Substitutions in a minibinder against a minor capsid protein

The starting design is a 64-residue minibinder that wraps around the C-terminal stretch of its target, a minor capsid protein from a bacterial source (possibly just one domain of it).

Target: MITLKEIVTAINERLLTIAPDVEIQSNDISEGFSPSSFFVETELQGSQHGSYGRERTILIRIYYFPSDRHHKQQELLDMTETLELGFEGCIELKEGYPVFPSDFNAGTTDGVLQATFEIYLLEFDMTETGEDMNDLYLNVEKRD

Starting binder: GLYPPYPIPVPGGYIVQAQSDGLLPPPVPTNFDPSKYPEEELDEALEELKEELMKRFKEWQKKR

The predicted pose of the binder on its target:
């Protein structure tokens, strides 16, 4: 099972790819943040064990602290688009853990950008044998 | 009978529920975006996805 810590690590690695000049804050924030930095949090929204394995919905929250306190608006708008596009599509958290981030949202509070999206993980208990497939049925549902 | 359905992640905040009379492999994210189809075309697009998935799943069965 992938851990929440491993998920944060994967998000930080993605951030380094899409915005390499921005520092990653991952430890003690009591000493203050460097100008132009990210801080990533995770929040487990739900976890349940179904017949096929465990389902988890995880909220990813990215804080962005801009470098220029007096020209923040343009810097924040640029980073909003960078994050939206940088987490669009499939990302692989680690080998065997591809996800599609969804429900991207971004806003600014007190000059700090907060961006959020959800990831959905399904981990199978794949130690069982079973019958071969002959028929497959698909249905589309909107995630809540 | 049928095995319980399982979710396949897709773009656009959707889930494709897959159900079968046999064991399926762990889900692989699929670049099938339901929001890009009008409602009247979605059933046909799903049928095309089903055919692709059945090919993949049958190949997986041969290797396990």
């Amino acid at each position: 099972m992938i851990t929440l810590k491993e998920i944060v690590t994967a998000i930080n690695e993605r951030l380094l790819t899409i915005a390499p000049d921005v520092e990653i804050q991952s430890n003690d924030i009591s000493e203050g943040f460097s100008p132009s930095s990210f801080f990533v949090e995770t929040e487990l929204q739900g976890s349940q064990h179904g017949s096929y394995g465990r389902e988890r919905t995880i909220l990813i929250r990215i804080y962005y602290f801009p470098s220029d306190r007096h020209h923040k608006q343009q810097e924040l708008l640029d980073m909003t688009e960078t994050l939206e596009l940088g987490f669009e599509g499939c990302i692989e958290l680690k080998e065997g853990y591809p996800v599609f981030p969804s429900d991207f949202n971004a806003g600014t509070t007190d000059g700090v950008l907060q961006a959020t999206f959800e990831i959905y993980l399904l981990e199978f208990d794949m130690t069982e044998t079973g019958e071969d497939m002959n028929d497959l049925y698909l249905n589309v549902e909107k995630r809540d | 009978g049928l095995y319980p359905p399982y979710p396949i992640p897709v773009p656009g905040g959707y889930i494709v529920q897959a159900q079968s009379d046999g064991l399926l492999p762990p889900p692989v994210p699929t670049n099938f975006d339901p929001s890009k189809y009008p409602e009247e075309e979605l059933d046909e697009a799903l049928e095309e996805l089903k055919e692709e998935l059945m090919k993949r799943f049958k190949e997986w069965q041969k290797k396990r």

The binder's strand pairs with the target backbone at Tyr137, Asn139 and Glu141, while its helix covers the target's hydrophobic Met133, Leu136, Leu138 and Val140. Proline-rich binder loops reach target Pro98, Phe100, Leu122 and Phe124. Structures and binding changes alike are computed here, not measured in the lab. Each mutant is made from, and compared with, the best design so far, the incumbent.

When binder Ser20 is changed to Asn, contact with the target should weaken. Ser20, at the end of the strand, hydrogen bonds to the backbone of target Asp135, whereas the mutant cannot be placed reliably. The larger amide may fit poorly here, and Ser stays.

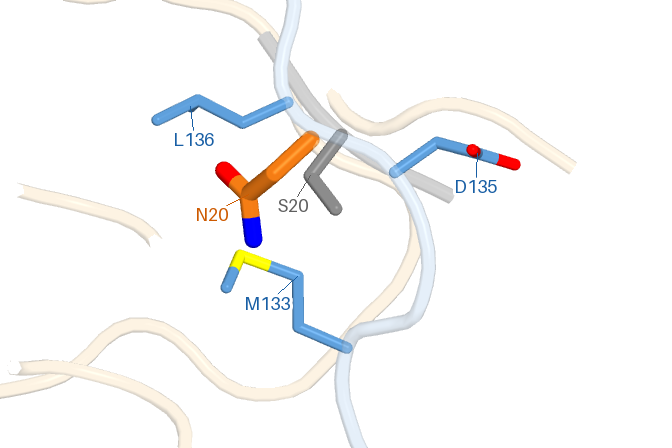
Binder Ser20 (gray) to Asn (orange), with target Met133, Asp135 and Leu136 in blue. Only one of the repeated predictions is pictured each time, with dashes for its possible hydrogen bonds; the text follows the consensus of the predictions, so the two can differ.

Following Gln19 to Phe, the complex shows greatly improved predicted binding. This strand position keeps its backbone hydrogen bond to target Tyr137, and the new ring also rests against that tyrosine, plausibly reinforcing the pairing. Loop contacts shift too: binder Pro9 gains target Cys90 and Pro98, while binder Pro7 trades target Tyr52 and Tyr120 for Phe124. The gain may therefore not be entirely local. This mutant becomes the incumbent.

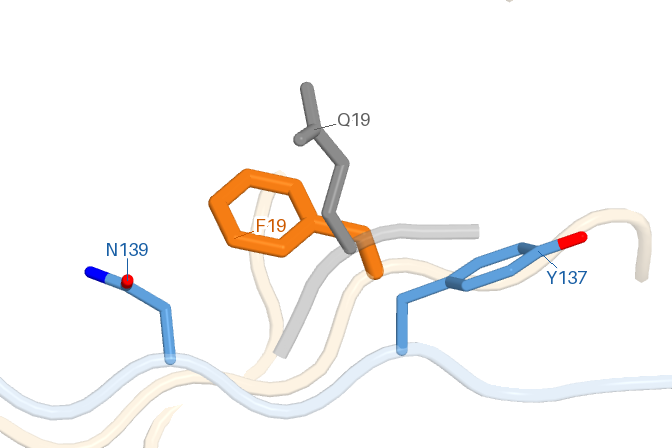
Binder Gln19 to Phe, with target Tyr137 and Asn139.

The predicted effect of Leu53 to Lys on binding is a large reduction. Leu53 sits on the helix against target Leu138, and with Lys no dependable binding mode emerges. The likely cost is pushing a charge into a hydrophobic seam, so Leu is kept.

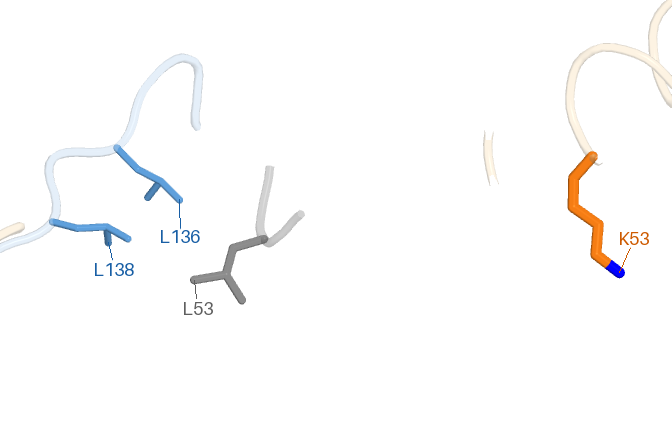
Binder Leu53 to Lys, overlaid on the earlier pose, with target Leu136 and Leu138.

When Val10 to Trp, Leu23 to Gln and Gln61 to Asn are applied together, binding is expected to weaken sharply. In the binder's loops, Val10 only grazes target Phe100, but Leu23 lies along target Thr127 to Gly130 and pairs its backbone with Glu131. Helix residue Gln61 hydrogen bonds to the backbone of target Met133. The mutant's placement is uncertain, and it is dropped. Added bulk, lost hydrophobicity or shorter reach could each be responsible.

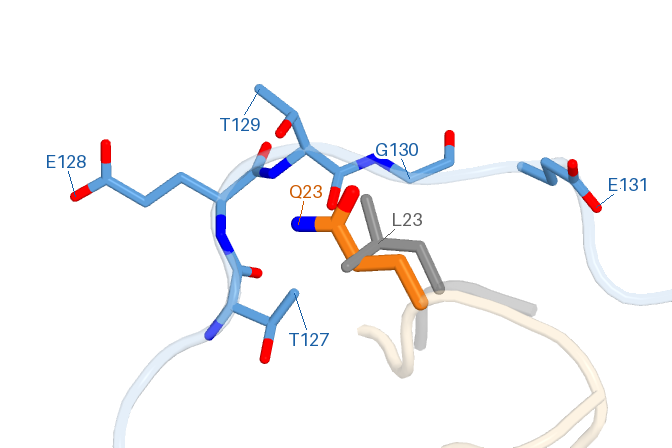
Binder Leu23 to Gln, overlaid on the earlier pose, with target Thr127 through Glu131.

Following Pro26 to Val, modelled binding is badly impaired, with no convincing arrangement of the complex. In the incumbent this loop proline only brushes target Gly96, so its contacts don't explain the loss. Its ring may hold the loop in shape. Pro stays.

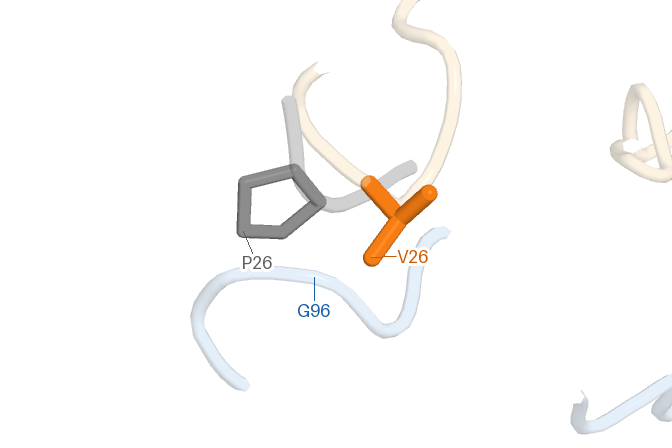
Binder Pro26 to Val, overlaid on the earlier pose, with target Gly96.

The effect of Leu24 to Arg, judged against the incumbent, is a steep reduction in predicted binding. Loop residue Leu24 nestles against target Met133 and Leu136, which the binder's helix also covers. The mutant finds no clear position on the target, probably because a long, charged side chain disrupts that cluster, and it is discarded.

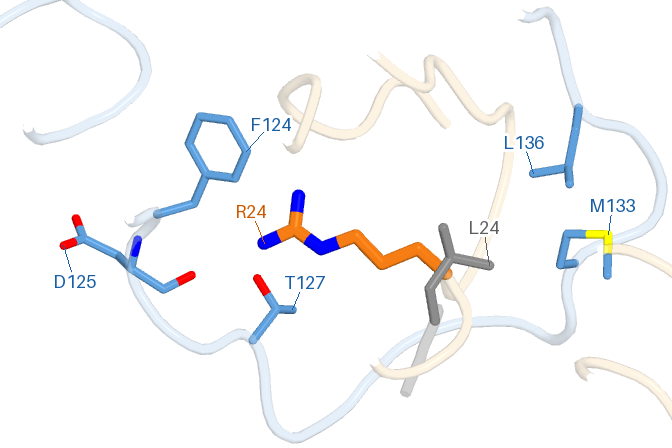
Binder Leu24 to Arg, overlaid on the earlier pose, with target Phe124, Asp125, Thr127, Met133 and Leu136.

When Ile15 to Arg is applied, the interaction should strengthen. Both versions of this strand residue pair with the backbone of target Glu141 and touch target Arg143. Arg adds salt bridges to target Glu55 and Glu141, a hydrogen bond to Tyr120 and packing against Leu122. The acidic partners apparently outweigh the nearby positive charge of Arg143. This is the new incumbent.

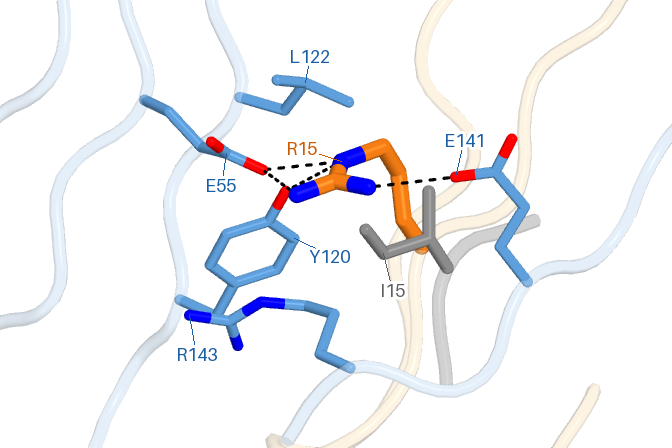
Binder Ile15 to Arg, with target Glu55, Tyr120, Leu122, Glu141 and Arg143.

Following Lys50 to Arg, computed binding is essentially unchanged. From the helix, Lys makes a salt bridge to target Asp135 and a hydrogen bond to the Leu136 backbone. Arg loses these but still lies against target Leu136 and Leu138, suggesting that the side chain's hydrocarbon stem matters more than its tip. The incumbent keeps Lys.

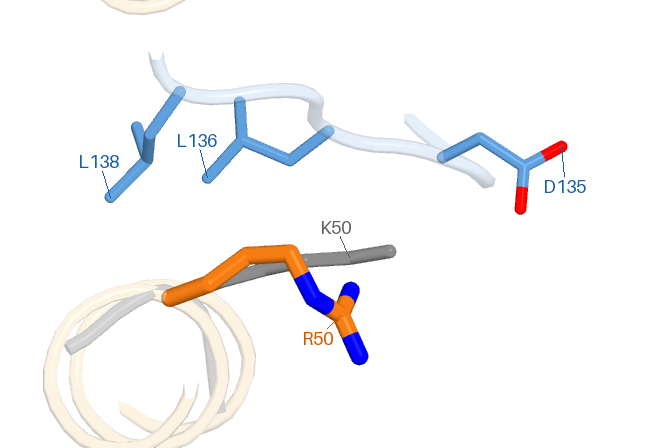
Binder Lys50 to Arg, with target Asp135, Leu136 and Leu138.

The combined effect of Gly12 to Arg, Gln17 to Thr and Phe19 to Met is a predicted improvement. Loop residue Arg12 retains a backbone hydrogen bond to target Ser102 and adds salt bridges to Asp103 and Glu118. Thr17, whose branched shape suits strands, preserves the contacts with target Phe124 and Asn139. Met19 keeps the backbone pairing with target Tyr137 but loses the ring's packing, so Phe is not indispensable in this setting. The salt bridges are a tempting explanation, but no mutant isolates them. All three substitutions are carried forward.

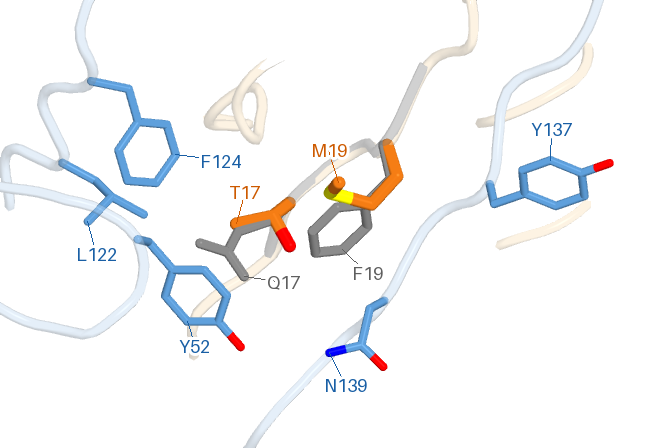
Binder Gln17 to Thr and Phe19 to Met, with target Tyr52, Leu122, Phe124, Tyr137 and Asn139.

When Gly13 to Glu is applied, binding should stay about the same. This loop position holds target Arg143 backbone to backbone, and Glu does likewise without forming a salt bridge. The neighbouring binder Arg12 gains a hydrogen bond to Arg143, with no evident benefit. Gly stays.

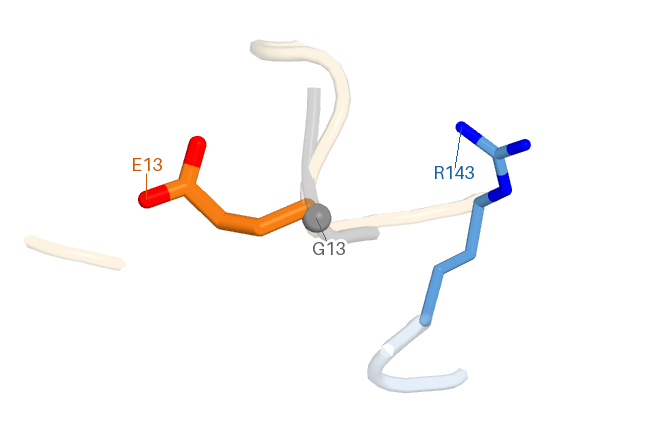
Binder Gly13 to Glu, with target Arg143.

Following Ser20 to Val, Pro27 to Arg and Thr30 to Tyr, predicted binding is severely impaired and the complex has no trustworthy geometry. In the incumbent, Ser20 and loop residue Thr30 make only glancing contact, while Pro27 sits against target Gly96 and Pro98. Losing that proline could be enough, though the other substitutions may contribute. None is kept.

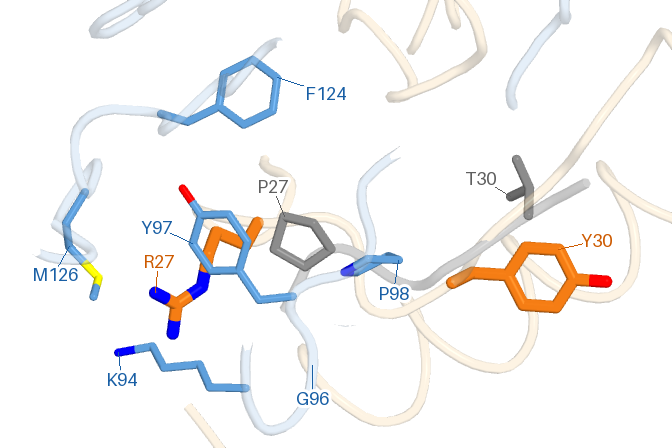
Binder Pro27 to Arg and Thr30 to Tyr, with target Lys94, Gly96, Tyr97, Pro98, Phe124 and Met126.

The modelled effect of Gly1 to Arg, Asp21 to Tyr and Leu49 to Ile is a large reduction in binding. Arg1, at the binder's tip, finds no stable partner. Loop residue Asp21 hydrogen bonds to the backbone of target Asn134 and Asp135, and Tyr gives that up to lean on Tyr137. On the helix, Ile49 scarcely reaches target Leu138, which Leu packed against. Binder Tyr3 also loses its hold on target Gly130 and Glu131. The blame cannot be apportioned, and the incumbent stands.

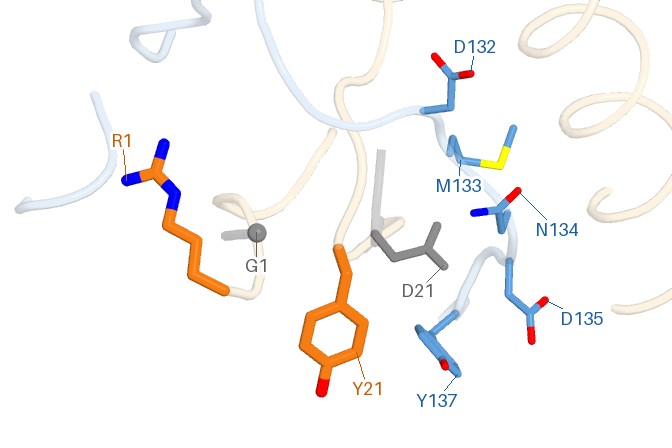
Binder Asp21 to Tyr and Gly1 to Arg, with target Asp132 through Asp135 and Tyr137.

When Pro27 to Asn is applied, binding is expected to weaken greatly. The proline's fit against target Gly96 and Pro98 gives way to an unresolved placement. Since this substitution comes alone, it supports the idea that the loop needs a rigid, nonpolar ring here. Pro is retained.

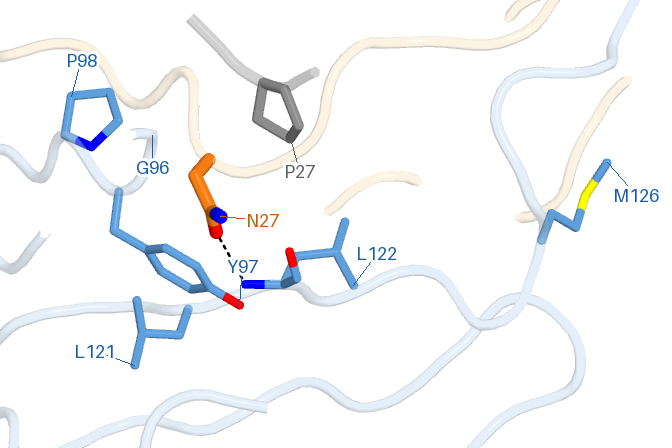
Binder Pro27 to Asn, with target Gly96, Tyr97, Pro98, Leu121, Leu122 and Met126.

Following Val16 to Gln, computed binding is much poorer, and where the binder sits becomes unclear. Val16 meets target Val140 across the paired strands. Gln is longer, polar and less inclined to form a strand, any of which could unsettle the pairing. Val stays.

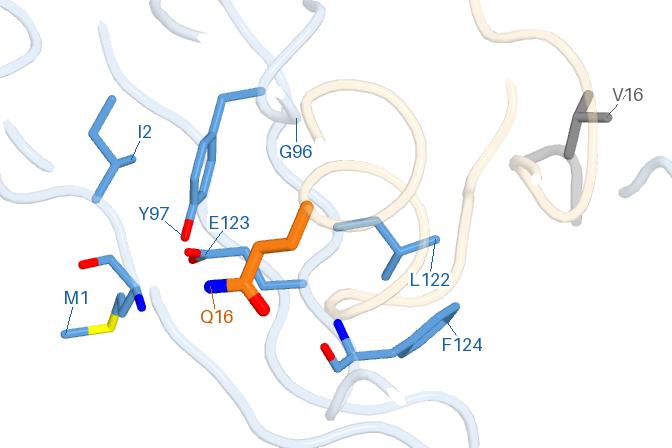
Binder Val16 to Gln, overlaid on the earlier pose, with target Met1, Ile2, Gly96, Tyr97 and Leu122 through Phe124.

The effect of Thr17 to Gln, Asp21 to Ser and Leu49 to Met is a major reduction in predicted binding. Gln17 still pairs with target Asn139 but loses Phe124. Ser21 hydrogen bonds to target Asp135 but releases Asn134, and Met49 only skims target Leu138. Gln17 was tolerated in earlier incumbents, so suspicion leans toward positions 21 and 49, although neither is tested alone. The mutant is set aside.

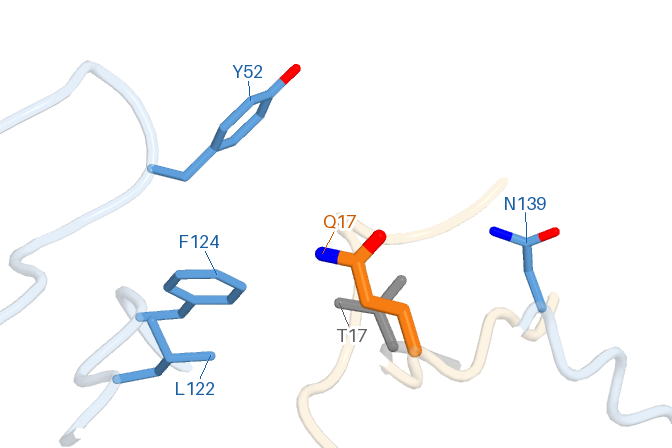
Binder Thr17 to Gln, with target Tyr52, Leu122, Phe124 and Asn139.

When Arg15 to Pro is applied, contact with the target should weaken drastically, and no credible complex is found. Pro has neither the charge for the salt bridge to target Glu55 nor a backbone NH for pairing with Glu141, so it probably breaks the strand as well. Arg stays.

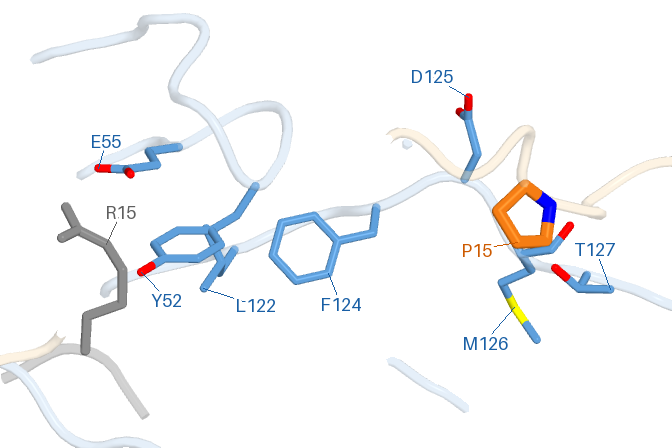
Binder Arg15 to Pro, overlaid on the earlier pose, with target Tyr52, Glu55, Leu122 and Phe124 through Thr127.

The best design overall carries Gly12 to Arg, Ile15 to Arg, Gln17 to Thr and Gln19 to Met. It is predicted to bind far better than the start, with a confidently modelled interface.

Final binder: GLYPPYPIPVPRGYRVTAMSDGLLPPPVPTNFDPSKYPEEELDEALEELKEELMKRFKEWQKKR

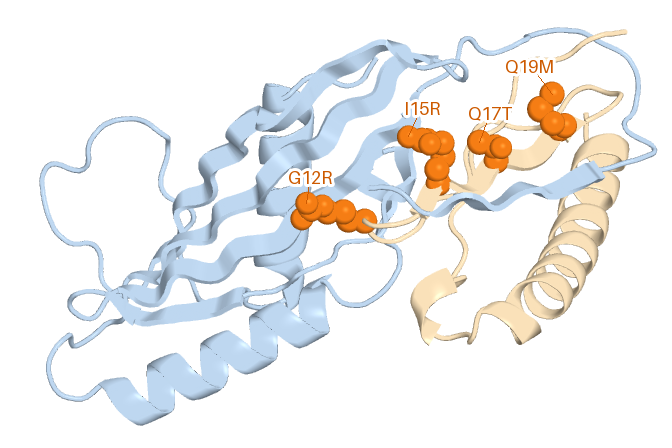
The final complex, with the target pale blue, the binder pale orange and side chains that differ from the start as orange spheres.

For this target, the predictions favor an unbroken binder strand paired along target Tyr137 to Glu141, with hydrophobic cover for Met133, Leu136, Leu138 and Val140. Binder Val16, Leu24 and Leu53 help supply that cover, so avoid polar or charged replacements there. They also favor prolines at binder positions 26 and 27, no proline at 15, and Ser over Asn at 20.

Positive charge looks useful where the target offers acidic partners: binder Arg15 near target Glu55 and, less certainly, binder Arg12 near target Asp103 and Glu118. Binder position 19 prefers Phe to Gln and accepts Met in combination, hinting at a taste for nonpolar side chains. Binder Asp21, Leu23, Leu49 and Gln61 are worth keeping, though only grouped substitutions support that, while Glu at 13 and Arg at 50 are predicted to make little difference.